# Editing a minibinder against an anti-sigma factor antagonist

The binder covers a patch of loops and helices on an anti-sigma factor antagonist from Mycobacteriaceae. The loops mix acidic and hydrophobic side chains, while the helices offer hydrophobic and basic ones.

Target sequence: MDGQLCTENWVGRVAVVAASGDLDMLTAPQLRDAVQAALAKDPTGLIVDLTSVEFLGSAGMQVLMETHNQTDGAQTRFAVVADGPATSRPLKITGIADLIDLFSSLDDALGNLTA

Starting binder, 77 residues: SPLMMEIIVLIEVAFVQAKERGDKELQEKVKKFNAEIHEKADKGVKPEDLMEELIKFYKENGLADPEELLKIYNKYN

Backbone model:
């Protein structure tokens, strides 16, 4: 669990799922499970915070796109926090950053989702 | 680009190989290589040239051939 730990926290009705360590094909299921558990609680917003992620592979990117597809047009707004060469850069290169709401900090994401 | 996504997948497979071997030094090499590839892609280097770099990286670090890479990828997807 350590190093691939996902945590769930709440700011009002916004769920914040924070991941750390490596998001790859071995660990992405933990993120998917954490996201689904948070969504099951019917939040008004869901933030996946990748600030502490050191490697973002295609499996982790798949979880983000699945989450986007699940929330797109639904009641829950979805945002991702990523600002670094391990996270935001690969999201930009793949074009995923053009499809999701991507923020450089948790505060910015929270501000957007509660506005 | 389909080729850019394939590059990203193969780097991830290399990382998983390093983890399964318990090779911490190789894990860090893969992370560094990944960052370099992302930077070059961002600067407009063609995916074909990046794939050639990835193949060289595989050979230099004793990583499995393409068939073994596909096996690892399919095991988890």
């Amino acid at each position: 669990m350590d190093g691939q730990l996902c945590t769930e926290n709440w700011v009002g009705r916004v769920a914040v799922v924070a991941a750390s360590g490596d998001l790859d094909m071995l660990t992405a299921p933990q993120l998917r499970d954490a996201v689904q558990a948070a969504l099951a609680k019917d939040p008004t917003g869901l933030i996946v915070d990748l600030t502490s992620v050191e490697f973002l592979g295609s499996a982790g990117m798949q979880v983000l796109m699945e989450t986007h597809n699940q929330t797109d047009g639904a009641q829950t707004r979805f945002a991702v926090v990523a600002d670094g060469p391990a996270t935001s850069r690969p999201l930009k290169i793949t074009g995923i950053a053009d499809l999701i709401d991507l923020f450089s900090s948790l505060d910015d994401a929270l501000g957007n989702l509660t506005a | 680009s389909p080729l850019m996504m394939e590059i990203i997948v193969l780097i991830e497979v290399a990382f998983v190989q390093a983890k399964e071997r318990g090779d911490k030094e190789l894990q860090e090499k893969v992370k560094k290589f990944n960052a370099e590839i992302h930077e070059k892609a961002d600067k407009g280097v063609k995916p074909e040239d990046l794939m050639e770099e990835l193949i060289k990286f595989y050979k230099e670090n004793g990583l499995a051939d393409p068939e073994e890479l596909l096996k690892i990828y399919n095991k988890y997807n």

All structures and binding outcomes here are computed rather than measured. Each variant is made from the reference, the best design so far, and compared with it.

## D42R

Q: Does D42R make this binder stickier to the target?

A: No, it is predicted to be less sticky. Binder Asp42 forms a salt bridge with target Lys92, whereas arginine puts a positive charge near target Arg89. Repulsion is the likely cost, and the starting design remains the reference.

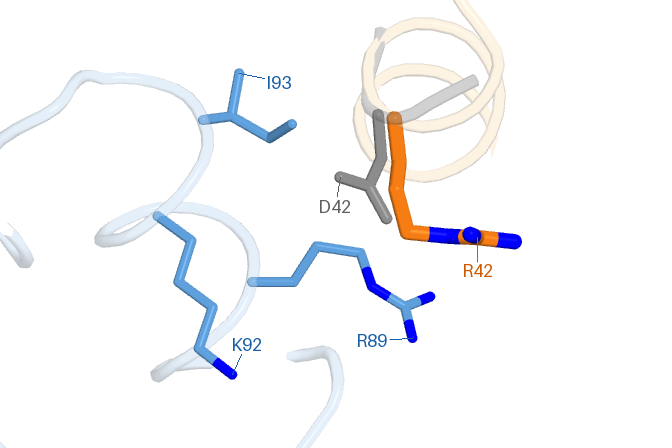
D42R near target Arg89, Lys92 and Ile93, with the old side chain gray, the new one orange and target residues blue. These views use one predicted model apiece and draw its polar contacts as dashes; only those that persist from model to model count as bonds in the text.

## E12A, K31Y, N34K

Q: Would you expect E12A, K31Y and N34K to loosen the binder's hold?

A: Yes, the predicted hold loosens greatly. In the reference, binder Glu12 hydrogen-bonds to the target backbone, Lys31 pairs with target Asp22 and Glu54, and Asn34 rests against target Phe55. The variant cannot be placed reliably, so no single edit takes the blame.

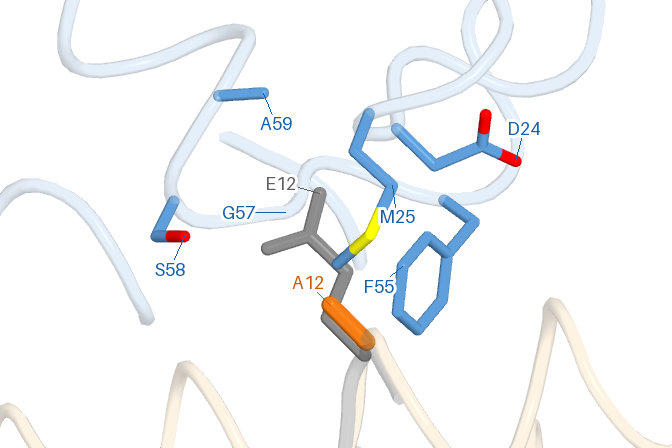
E12A laid onto the reference pose, near target Met25, Ser58 and Ala59.

## V9I, F15M, H38R

Q: How's binding affected by V9I, F15M and H38R?

A: Very negatively, the prediction says. Binder Val9 originally grazes target Ser58, Phe15 meets target Asp22 and Phe55, and His38 lies against target Arg89, Pro90 and Ile93. Another arginine beside Arg89 may be unwelcome, but there is no dependable pose to check.

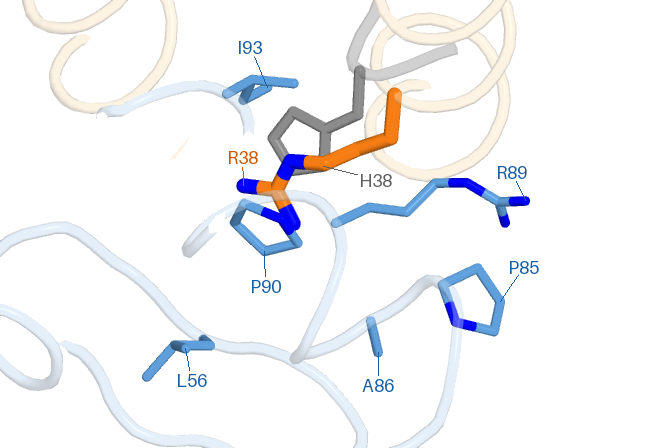
H38R near target Arg89, Pro90 and Ile93.

## H38F

Q: Assuming the H38F variant were built, would it beat the reference at binding?

A: Most likely yes, according to the model. On the binder's second helix, Phe38 touches target Arg89, Pro90 and Ile93 just as histidine does. Its less polar ring probably suits the proline, isoleucine and arginine's hydrocarbon stem better. H38F is carried forward.

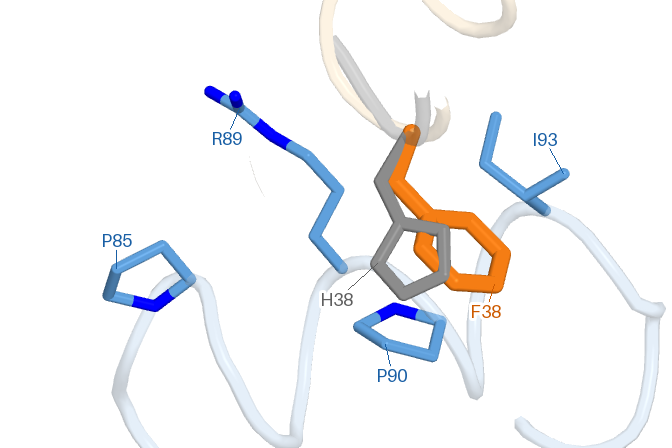
H38F beside target Pro85, Arg89, Pro90 and Ile93.

## F15L, D42E

Q: If you tried F15L and D42E, what would you anticipate for binding?

A: A predicted improvement. Binder Leu15 keeps the contacts with target Asp22 and Phe55. Binder Asp42 only skims target Arg89 in this reference, but the longer Glu42 forms a salt bridge with it, a plausible source of the gain. Both edits join the reference.

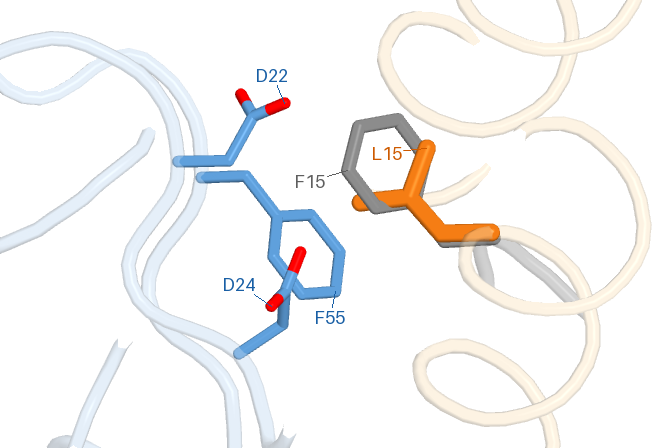
F15L beside target Asp22, Asp24 and Phe55.

## V9I, V13I, D23N

Q: Do V9I, V13I and D23N make the binder stickier?

A: No, it is modelled as about equally sticky. Like the valines, binder Ile9 and Ile13 only brush target Ser58 and Met25, respectively. Binder loop position 23 has no lasting target contact either way. The reference stands.

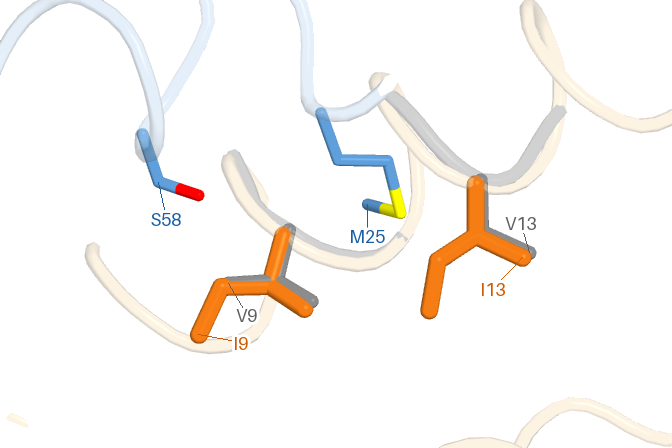
V9I and V13I near target Met25 and Ser58.

## E20I

Q: Would you expect E20I to loosen the binder's hold?

A: Yes, the computed hold loosens sharply. Position 20, on the binder's first helix, makes no consistent target contact with either side chain, so the contacts do not explain this result.

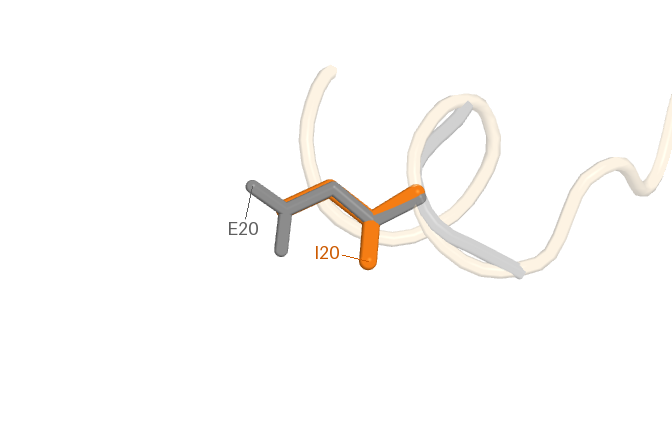
E20I, with no target residue close enough to draw.

## E12A

Q: How's binding affected by E12A alone?

A: Very negatively, in the prediction. Binder Glu12 nestles among target Asp24, Met25, Phe55 and Gly57. It hydrogen-bonds to the backbone of target Met25, Ser58 and Ala59, and to the Ser58 side chain. Alanine's methyl group can make none of these bonds, and the binder adopts a different pose with Ala12 against target Met65. Glu12 thus appears to anchor the binder.

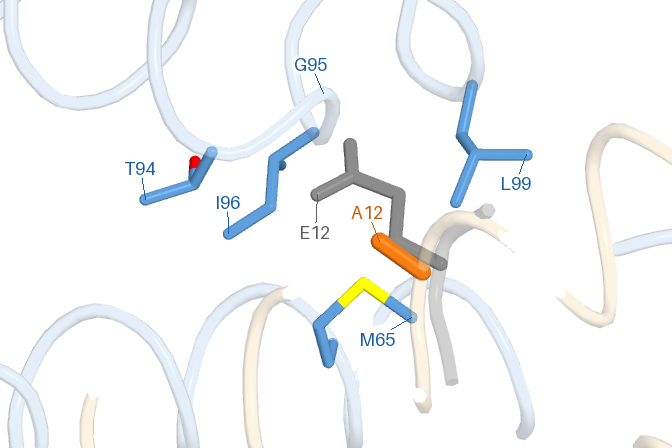
E12A, with the reference binder laid onto the variant's pose, near target Met65, Thr94 and Ile96.

## E12Y, F38H, A41Y

Q: Would a variant built with E12Y, F38H and A41Y beat the reference?

A: Probably not; it is predicted to fall far short. It gives up the binder's Glu12 carboxylate, reverses H38F and adds a large ring where Ala41 meets target Ile93. Any of these could hurt, and no trustworthy pose emerges.

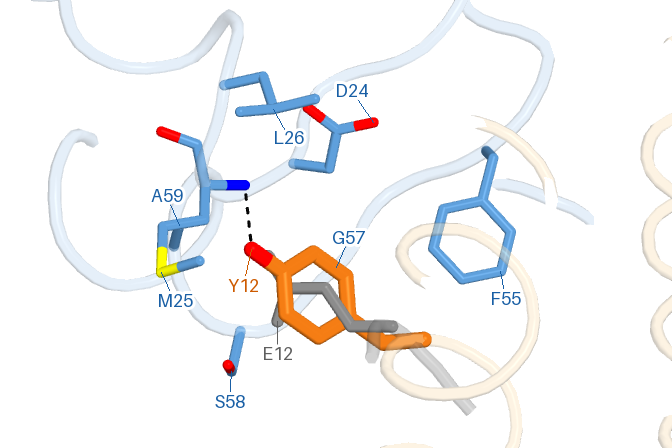
E12Y near target Met25, Phe55, Ser58 and Ala59.

## V13I, A64G, Y73H

Q: If you tried V13I, A64G and Y73H, what would you anticipate?

A: An improvement in computed binding. In the reference, binder Val13 hardly reaches target Met25 and Tyr73 has no stable target contact. Ile13 and His73 both settle against Met25, while binder loop position 64 stays out of contact. Fuller enclosure of the methionine may explain the gain, though no edit is isolated. All three are carried forward.

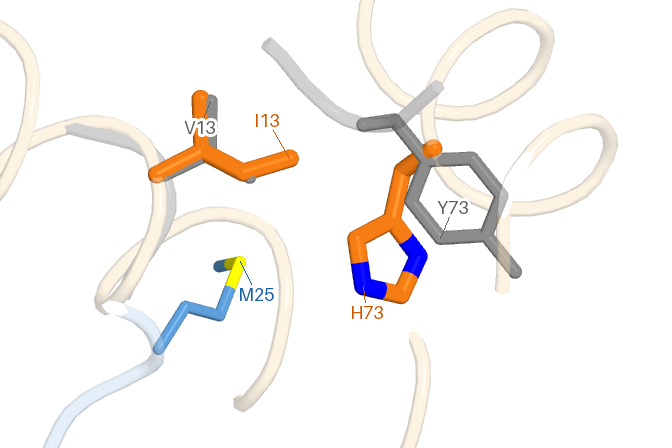
V13I and Y73H around target Met25.

## M4F, K19E, E39D

Q: Do M4F, K19E and E39D make the binder stickier?

A: No, it is expected to be less sticky. Binder Lys19 forms salt bridges with target Asp22 and Asp24, whereas Glu19 faces them with a like charge. That reversal is the likeliest cause, since binder position 4 still meets target Ile93 and position 39 still grazes target Arg89.

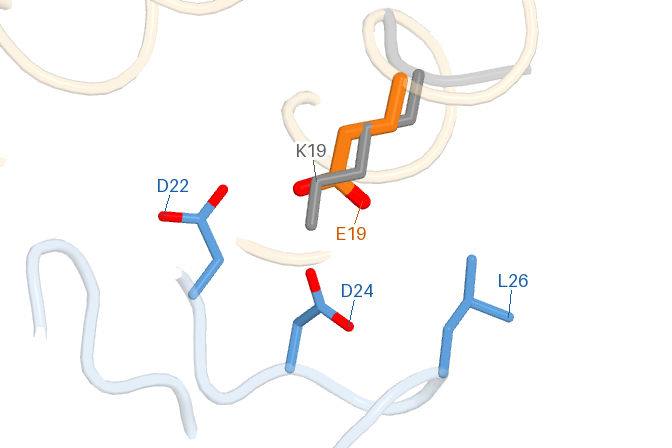
K19E near target Asp22, Asp24 and Leu26.

## N34Q, A35V

Q: Would you expect N34Q and A35V to loosen the binder's hold?

A: No, the predicted hold is essentially unchanged. Binder Gln34 stays against target Phe55 and adds a hydrogen bond to the target Leu56 backbone. Binder Val35 meets target Pro85, where alanine only brushes target Arg89. Extra contacts need not bring a gain, and neither edit is kept.

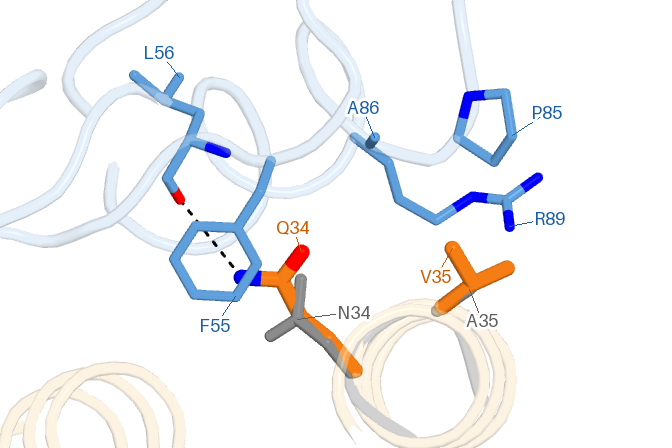
N34Q and A35V near target Phe55, Leu56 and Pro85.

## L15V, K31E, A41M

Q: How's binding affected by L15V, K31E and A41M?

A: Predicted binding suffers badly. The edits shorten a side chain on target Phe55, reverse the charge paired with target Asp22 and Glu54, and add bulk beside target Ile93. Repulsion and poor fit are plausible, but the variant's placement is too uncertain to tell.

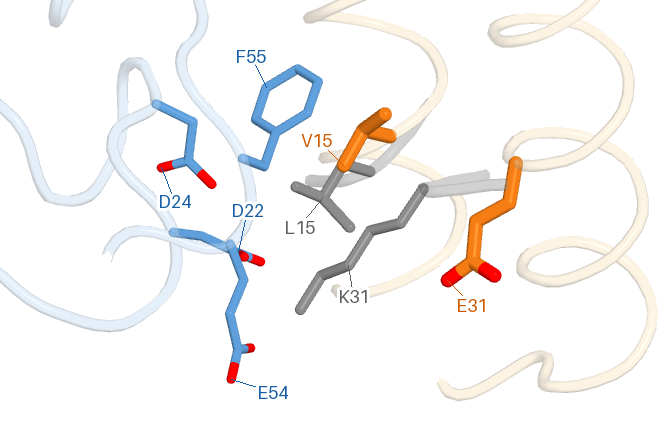
L15V and K31E near target Asp22, Glu54 and Phe55.

## A41N, H73N

Q: Assuming a variant with A41N and H73N were built, would it beat the reference?

A: Probably not; the model puts it far behind. Binder Ala41 sits against target Ile93, and His73 against target Met25, but the asparagines scarcely touch these partners. Polar amides probably suit such hydrophobic spots poorly, though either edit could dominate.

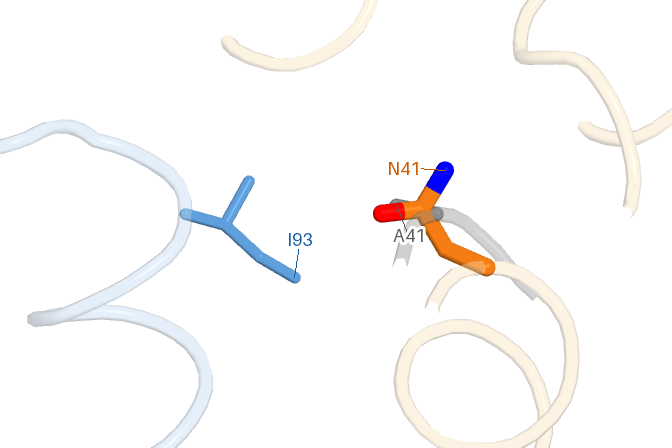
A41N beside target Ile93.

## L15F

Q: If you tried L15F, what would you anticipate for binding?

A: Essentially no predicted change. Binder Phe15 keeps target Asp22 and Phe55 and also reaches Asp24, while binder Lys19 loses its salt bridge to Asp22. Leucine stays. This tie suggests that D42E supplies the earlier gain it shares with F15L.

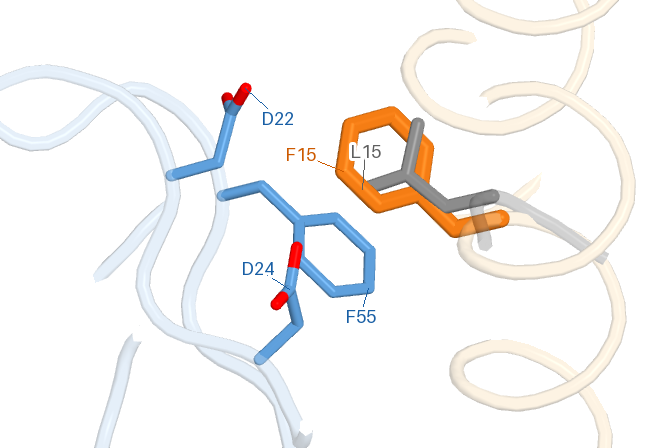
L15F beside target Asp22, Asp24 and Phe55.

## I8L, I13S, K19L

Q: Do I8L, I13S and K19L make the binder stickier?

A: No, it is predicted to be far less sticky. Binder Leu8 keeps target Met61 but loses Ser58, binder Ser13 lets go of target Met25, and binder Leu19 cannot form salt bridges with target Asp22 and Asp24. These losses along the first helix may add up.

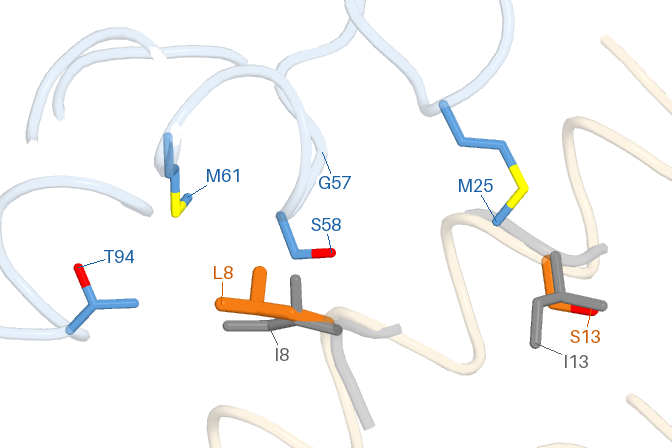
I8L and I13S near target Met25, Ser58 and Met61.

## What this target wants

The best design carries V13I, F15L, H38F, D42E, A64G and Y73H, and is predicted to bind far better than the start, with a confidently modelled interface.

Final sequence: SPLMMEIIVLIEIALVQAKERGDKELQEKVKKFNAEIFEKAEKGVKPEDLMEELIKFYKENGLGDPEELLKIHNKYN

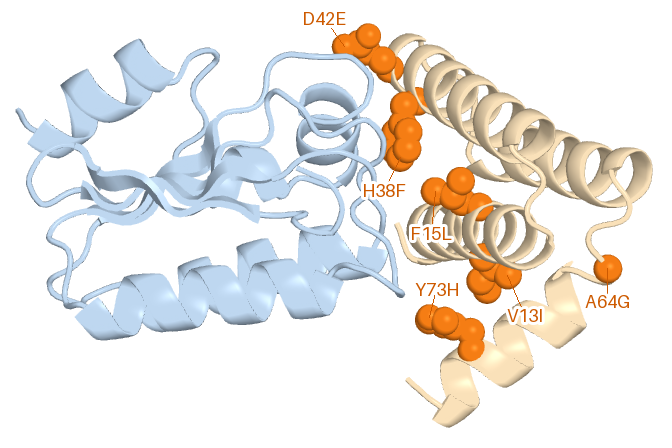
The final complex, with the target pale blue, the binder pale orange and side chains that differ from the start as orange spheres.

The predictions favor glutamate at binder position 12, hydrogen-bonded to target Met25, Ser58 and Ala59. Around it they favor complementary charges: binder Lys19 and Lys31 facing the target's Asp22, Asp24 and Glu54, and binder Glu42 facing target Arg89.

They also favor snug packing, with binder Phe38 and the small Ala41 by target Ile93, binder Ile13 and His73 around target Met25, and binder Ile8 on target Ser58 and Met61. Leucine and phenylalanine serve about equally at binder position 15.

They disfavor replacing Glu12, reversing the paired charges and putting small polar side chains on the hydrophobic spots, although much of that evidence comes from combined edits. They also disfavor isoleucine at binder position 20, despite its lack of steady contact with the target.